# Fitting a minibinder to a lipocalin-like protein

A phenylalanine on a loop is the landmark of this site, on a lipocalin-like domain-containing protein from Flavobacteriia. Nearby lie a serine-bearing loop and strands carrying greasy and polar side chains. Our binder is a 73-residue helical miniprotein.

Target: MKKLAIYVFALTLTATGISSCGKYEEGPGFSLMSKKARVTNTWKLTKVEVNGQDNTPSESSYSLTMTLKDDETLSATYTIFTLPYNVTGTWAFSSDKSDLILTDNSGTSTNEIIRLTNKEMKLRQIDAGDTTVNTFTAQ

Starting binder: MKISQGKLYIAIVRLEKAIERIKKTEEYTDDDLELAEIVLEYLEQGGSVEKFEAKTEAGKILIKLFKKVLKNQ

The predicted pose of the binder on its target:
Amino acid sequence: MKKLAIYVFALTLTATGISSCGKYEEGPGFSLMSKKARVTNTWKLTKVEVNGQDNTPSESSYSLTMTLKDDETLSATYTIFTLPYNVTGTWAFSSDKSDLILTDNSGTSTNEIIRLTNKEMKLRQIDAGDTTVNTFTAQ
Amino acid sequence: MKISQGKLYIAIVRLEKAIERIKKTEEYTDDDLELAEIVLEYLEQGGSVEKFEAKTEAGKILIKLFKKVLKNQ
Repeated sequence: MKKLAIYVFALTLTATGISSCGKYEEGPGFSLMSKKARVTNTWKLTKVEVNGQDNTPSESSYSLTMTLKDDETLSATYTIFTLPYNVTGTWAFSSDKSDLILTDNSGTSTNEIIRLTNKEMKLRQIDAGDTTVNTFTAQ
Repeated sequence: MKISQGKLYIAIVRLEKAIERIKKTEEYTDDDLELAEIVLEYLEQGGSVEKFEAKTEAGKILIKLFKKVLKNQ
């Protein structure tokens, strides 16, 4: 059983950028979509690659839909051969926002964000010697 | 012990083919039980396995394989 209670060293980051638009008075025709706004969605798993090979199960054998909310909560429904399961938990970005960290009662997974748009999310996970790339499509 | 999500996906893809064969033959092999064991171990890692009444033939076959795996342990 893995626990993440241990980690985070005190990391001092000076955010001097203008990448955040939280206080900007809205101008004509401009809007910015933050990484948080893009990841906050309902995502359906549509493709799986394991160690570089397609291993996408048929939908009747495996389905996964997960919802990430702005309050950093996570809910997911998956089905394995018609046996449904529900999971709740939380999500967070890593400090450099390159990873999506998902946490539930059984533990934590760290997923490298390979692609994130408002319609597609690709996550890479290395776990127990396997590399898995999950492709999610916004619902 | 931890079953990777990659091993789960591989096992599910292979097991779906095995279940289609078992529907026709009504026989399963030790290899089929090994695949079912991988799926079962993943479910146990994720918490309690809820019992649902299996409504499909595939679900009934899977539950039968799970029961055999548990009996052999």

All structures and outcomes here are computed; none is measured. The binder starts with helix 1 across the site and I12, L15, E16, I19 and L62 around that phenylalanine, the target's F81. Each variant mutates the best design so far and is compared with it.

## 1. Up, down or flat: where do K7N, I10M and E16M send binding?

Result: Far down, in the prediction. The variant cannot be placed reliably on the target. In the starting helix 1, K7 forms a salt bridge with target D130, I10 touches target V50, and E16 hydrogen-bonds to target S58 and S61. Removing both charges may be costly, since methionine cannot replace glutamate's hydrogen bonds.

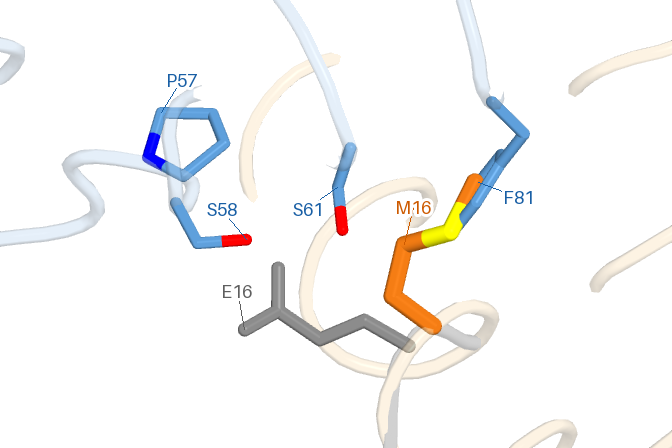
E16M laid onto the earlier pose near target S58, S61 and F81, with the old side chain gray, the new one orange and the target blue. Dashes in these pictures mark polar contacts in a single prediction; the description keeps to bonds found in a majority of the models.

## 2. Do Y9F, I12M and E16D leave binding intact?

Result: No, predicted binding suffers. Without its hydroxyl, position 9 loses the hydrogen bond to target N134, along with contact to L45 and V50. M12 trades target P57 and S61 for I80, and the shorter D16 no longer hydrogen-bonds to the serines. Lost polar contacts are a plausible cause.

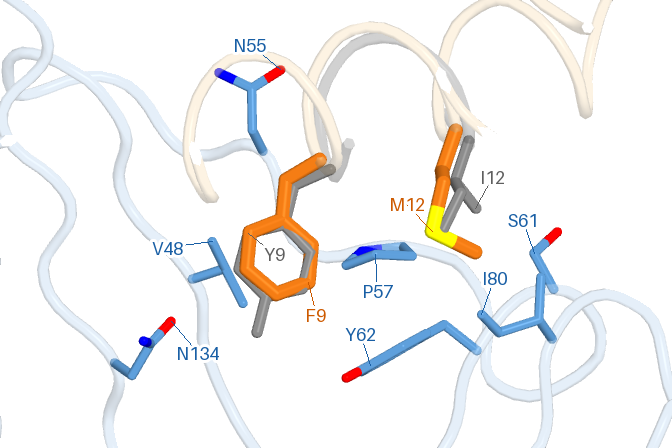
Y9F and I12M with target V48, P57, Y62, I80 and N134.

## 3. Would I10V, I12F, L15A and L62I be a step backward?

Result: Yes, a long one, with no dependable binding mode predicted. I10 originally meets target V50, while I12, L15 and helix 3's L62 all touch target F81. Enlarging one of that trio while shrinking another may spoil the fit around the ring.

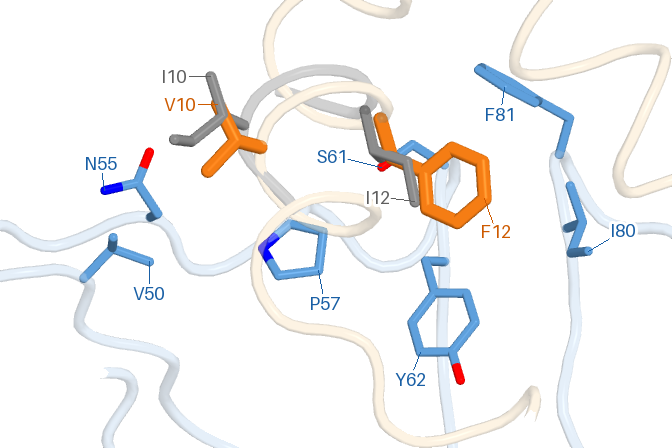
I12F and I10V with target V50, P57, Y62 and F81.

## 4. Could I12H, I19P, V39A and L43Q cost the binder some grip?

Result: Yes, the modelled grip loosens sharply, and the placement is uncertain. I12 and I19 had touched target F81; on helix 2, L43 lay against target I80 and Y85, and V39 grazed I80. Polar replacements probably suit these greasy surfaces poorly, and proline can break helix 1.

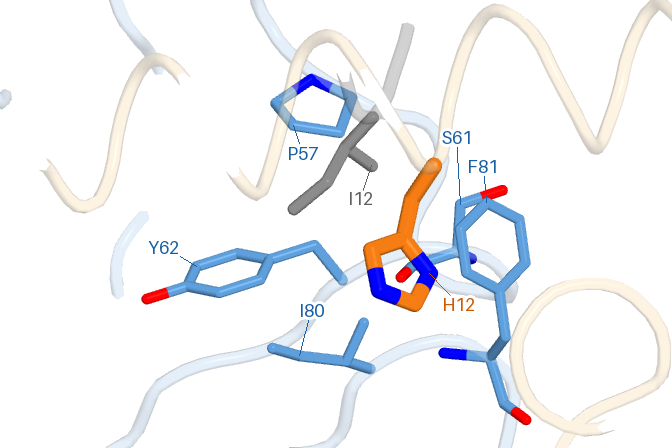
I12H laid onto the earlier pose near target P57, Y62 and F81.

## 5. Do Y9D, Q45R, F52Y and L62R move binding up, down or neither?

Result: Steeply down, as computed, with no trustworthy complex. Y9 had nestled among target L45, V48, V50, P57 and Y62, an unwelcoming place for aspartate. R62 likewise puts a charge where leucine met target F81. F52 had touched target L83, and Q45 only brushed target S106.

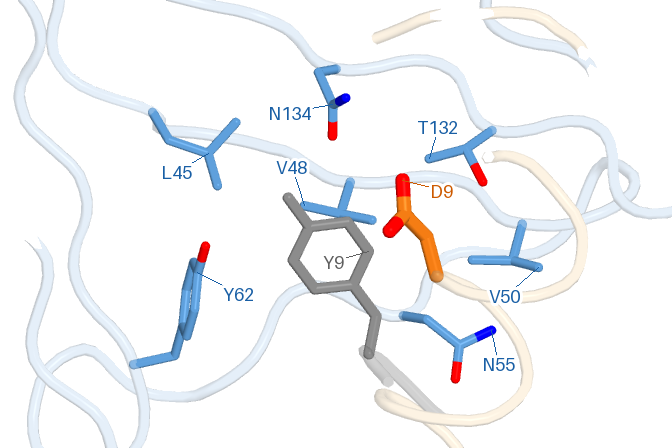
Y9D laid onto the earlier pose near target L45, V48, Y62 and N134.

## 6. Does binding survive L8F, I10K and E44M?

Result: Yes, and it is predicted to improve. On helix 1, L8 only skimmed target Y62, whereas the larger F8 rests against both Y62 and I80, plausibly filling spare room. K10 keeps the contact with target V50, and position 44 still has no lasting partner. The binder also shifts, losing K7's salt bridge. All three mutations carry forward.

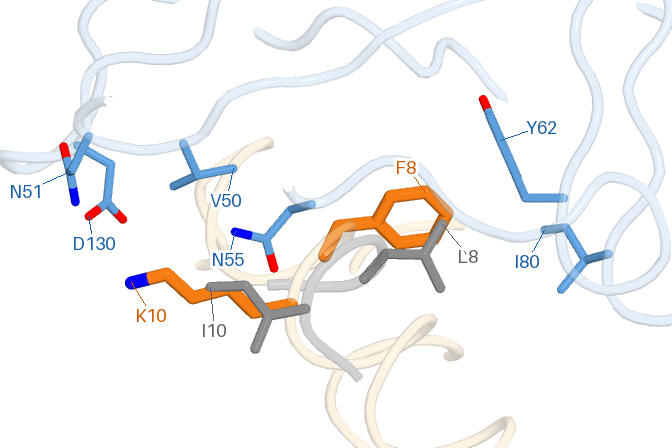
I10K and L8F with target V50, Y62, I80 and D130.

## 7. Would I12V and A36V set the binder back?

Result: Yes, predicted binding worsens. V12 touches target P57 and S61 just as isoleucine did, and position 36, on helix 2, makes no steady contact before or after. The contacts do not explain the decline.

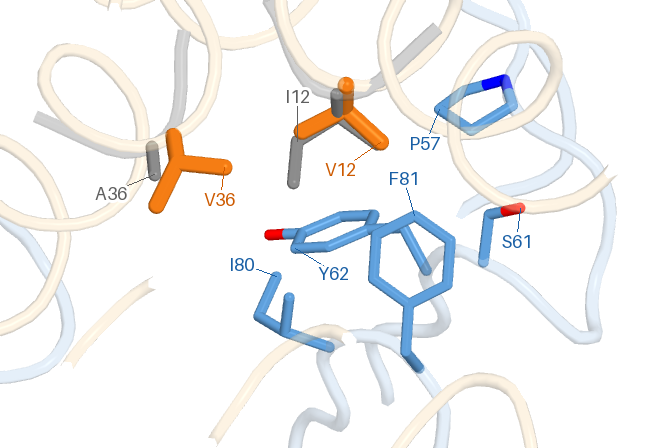
I12V and A36V with target P57, S61 and F81.

## 8. Could A36V and E37R loosen the binder's hold?

Result: Yes, the computed hold weakens. Neither helix 2 position engages the target steadily, before or after. Reversing a charge might matter from a distance, but no contact accounts for the loss.

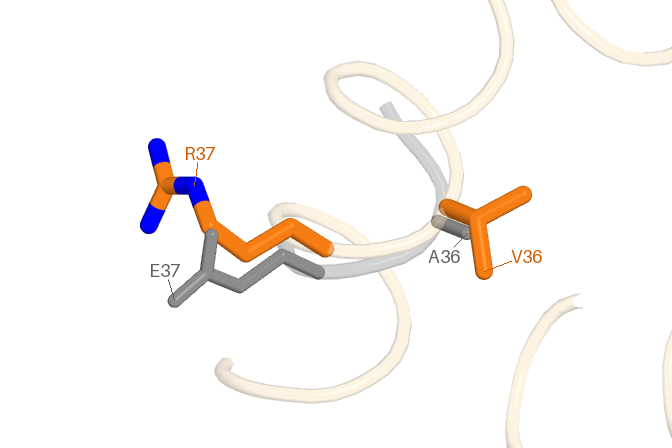
E37R and A36V, with no target residue close enough to draw.

## 9. Up, down or flat: what follows from A11V, I12V, I38K and I63L?

Result: Up, in the prediction. The binder shifts again: V12 adds target F81 to its P57 and S61 contacts, binder L33 also reaches F81, and K7 regains target D130. Position 63 leaves target L83, while positions 11 and 38 remain unengaged.

I12V was also in unsuccessful variant 7, so its company seems to matter. All four mutations are kept.

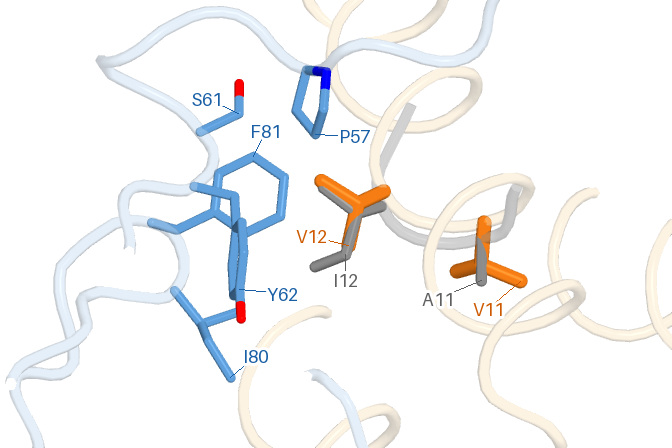
I12V and A11V with target P57, S61 and F81.

## 10. Do K2R, E16D, E37A and L40Q leave binding unharmed?

Result: No, predicted binding is badly impaired. In the current pose, E37 lies against target F81 and L83 and hydrogen-bonds to T82; alanine does none of this. D16 keeps a hydrogen bond to target S58 but loses those to its backbone and to S61. Both glutamates' reach probably matters. As the binder shifts, Q40 loses a faint touch on target I80 and R2 grazes target S106.

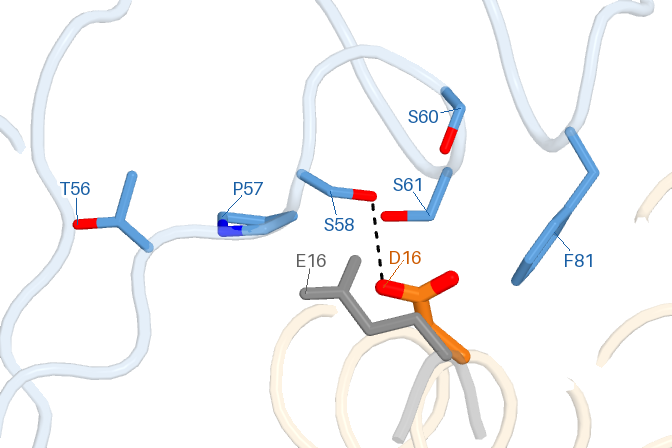
E16D with target P57, S58, S61 and F81.

## 11. Would K2L, S4G and L15F be a step backward?

Result: Yes, a large one in the prediction. G4 gives up serine's contacts with target D127 and D130, and F15 only brushes target F81, where leucine sat snugly. The binder moves, and formerly idle position 2 meets target Y62, Y78 and V87. These new contacts apparently fail to compensate.

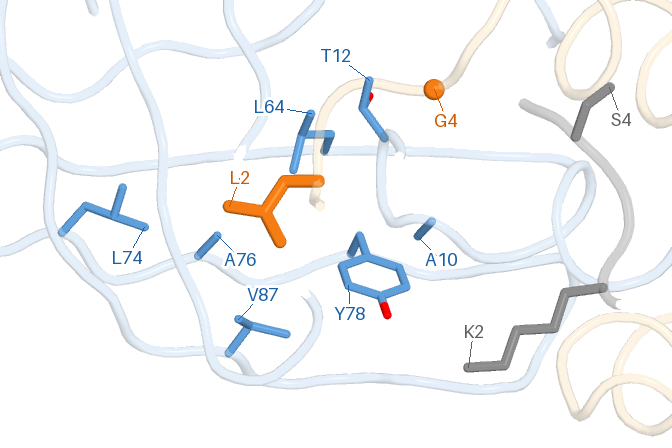
K2L and S4G, with the old binder laid onto the new pose, near target L64, Y78 and V87.

## 12. Could S4A, L33Q and Q45K weaken the grip?

Result: No, the modelled grip stays about the same. A4 exchanges target D127 and D130 for a backbone hydrogen bond to Q125. Q33 largely lets go of target F81, and K45 loses faint contacts with target K3 and Y7. In the shifted pose, binder M1 finds target L74, A76 and L102, perhaps offsetting the losses. These mutations are not kept.

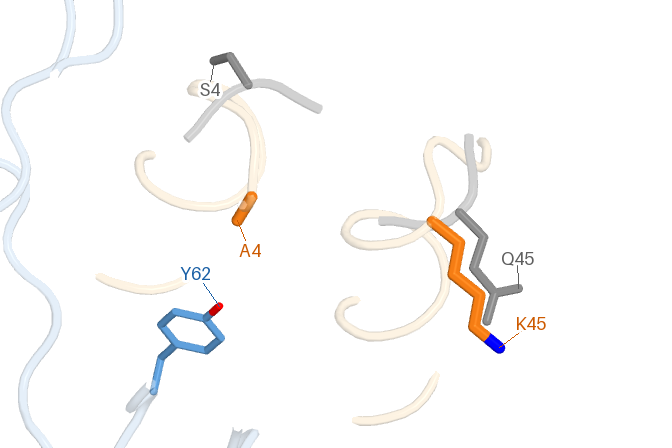
S4A and Q45K, with the old binder laid onto the new pose, near target Y62.

## 13. Do E26M and A36V take binding up, down or nowhere?

Result: Up, as computed. Unlike alanine, V36 now reaches target F81, while loop position 26 stays unengaged. Binder I19 regains F81 as L15 leaves it.

A36V made no steady contact in variants 7 and 8, so the intervening shift probably brought the ring within range. Both mutations carry forward, and neither can be credited alone.

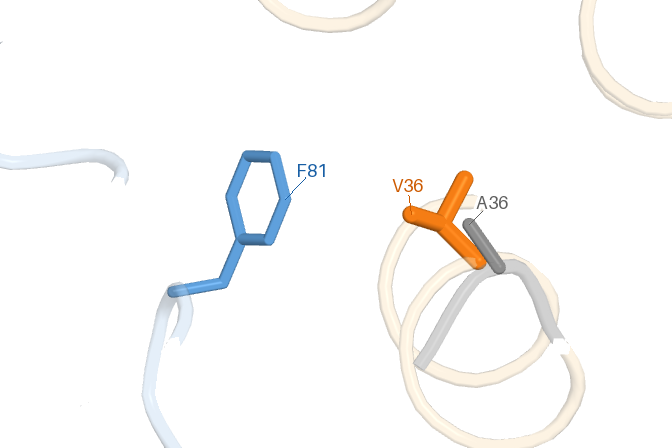
A36V with target F81.

## 14. Do I3V, E37R and K64E preserve binding?

Result: No, predicted binding drops sharply. R37 still touches target F81 and L83 and hydrogen-bonds to T82, though its backbone partner switches from T82 to F81. V3 loses a faint touch on target L11, and position 64 stays unengaged. Elsewhere, binder F8 leaves target I80. These modest changes hardly explain so large a fall.

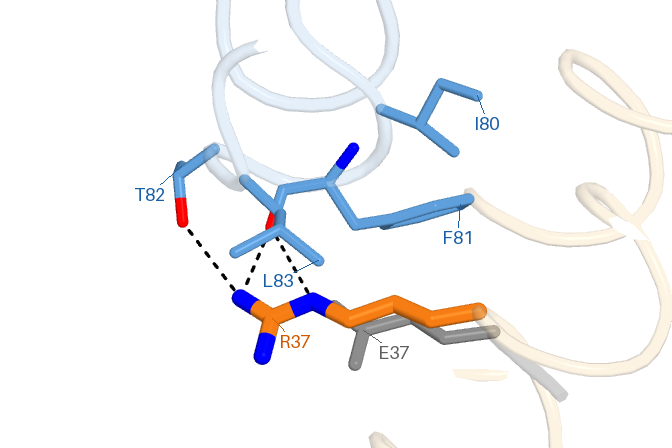
E37R with target I80, F81, T82 and L83.

## 15. Would K10M, V13Y, E16L and E37K be a setback?

Result: Yes, a severe one, with no reliable complex predicted. M10 cannot keep the salt bridge K10 now makes with target D130, and L16 cannot hydrogen-bond to the target serines. K37 reverses the charge beside target T82, while Y13 may crowd target N55 and P57, where valine fitted.

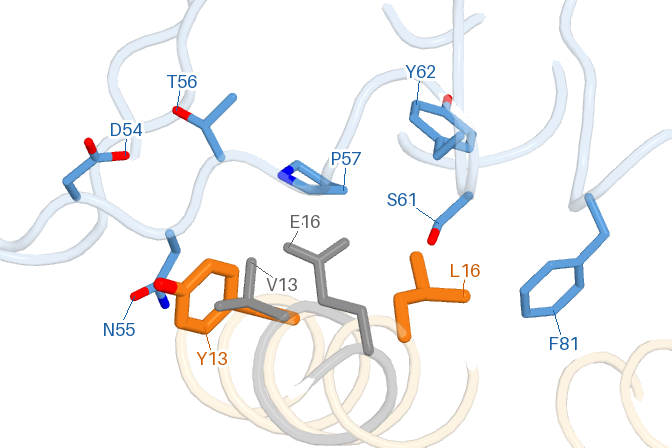
E16L and V13Y with target N55, P57, S61 and F81.

## 16. Could Y9V, E16H and Q45E cost some grip?

Result: Yes, the predicted grip loosens. V9 touches only target V48 and N55, giving up most of tyrosine's pocket and the hydrogen bond to N134. H16 still hydrogen-bonds to target S58 but not S61, and E45 leaves target L4. The smaller side chain probably underfills the pocket.

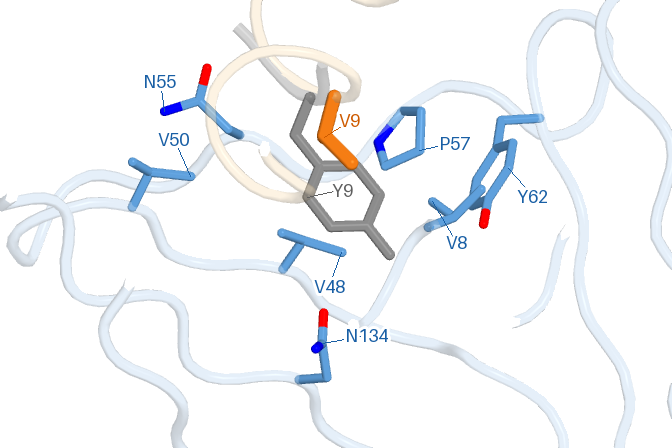
Y9V with target V48, N55, Y62 and N134.

## 17. Up, down or flat: how do V12I, M44E and Q45N affect binding?

Result: Far down, in the prediction. I12 trades target F81 for P57. By now M44 lies against target L4, Y7 and I80, but glutamate keeps only Y7, and the shorter N45 also loses target L4. Putting a charge against this greasy patch is a likely contributor.

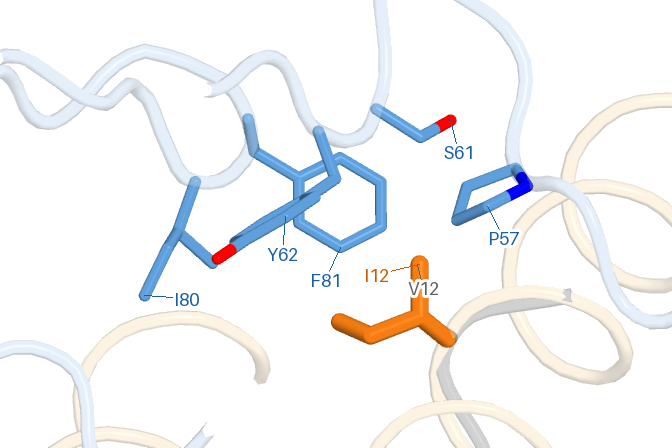
V12I with target P57, S61 and F81.

## What this target wants

The best design overall is variant 13, with a confidently modelled interface and predicted binding far better than the start. It carries L8F, I10K, A11V, I12V, E26M, A36V, I38K, E44M and I63L.

Final binder: MKISQGKFYKVVVRLEKAIERIKKTMEYTDDDLELVEKVLEYLMQGGSVEKFEAKTEAGKILLKLFKKVLKNQ

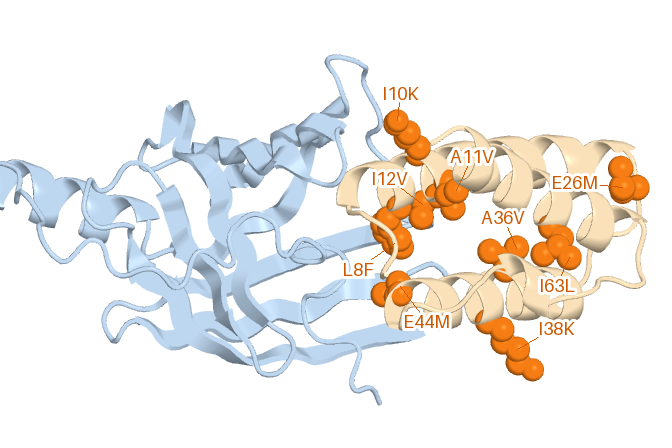
The final complex, with the target pale blue, the binder pale orange and side chains that differ from the start as orange spheres.

Mutations always came in groups, so preferences at single positions are inferences. The predictions favor nonpolar side chains around target F81, supplied by binder V12, I19, L33, V36 and L40. They favor aromatic F8 against target Y62 and I80, compact V13 by target P57, and greasy M44 near target L4, Y7 and I80.

Among polar contacts, they favor Y9, whose ring fills a pocket while its hydroxyl reaches target N134, and K10 beside target D130. Glutamate appears best at position 16, facing target S58 and S61, and at 37, facing target T82. Every variant replacing Y9, E16 or E37 fares worse.

The predictions argue against shortening those side chains, putting charges on the greasy patches, or placing proline in helix 1. Valine at 12 and 36 appears in both gains and losses, so judge each side chain in the pose it will occupy.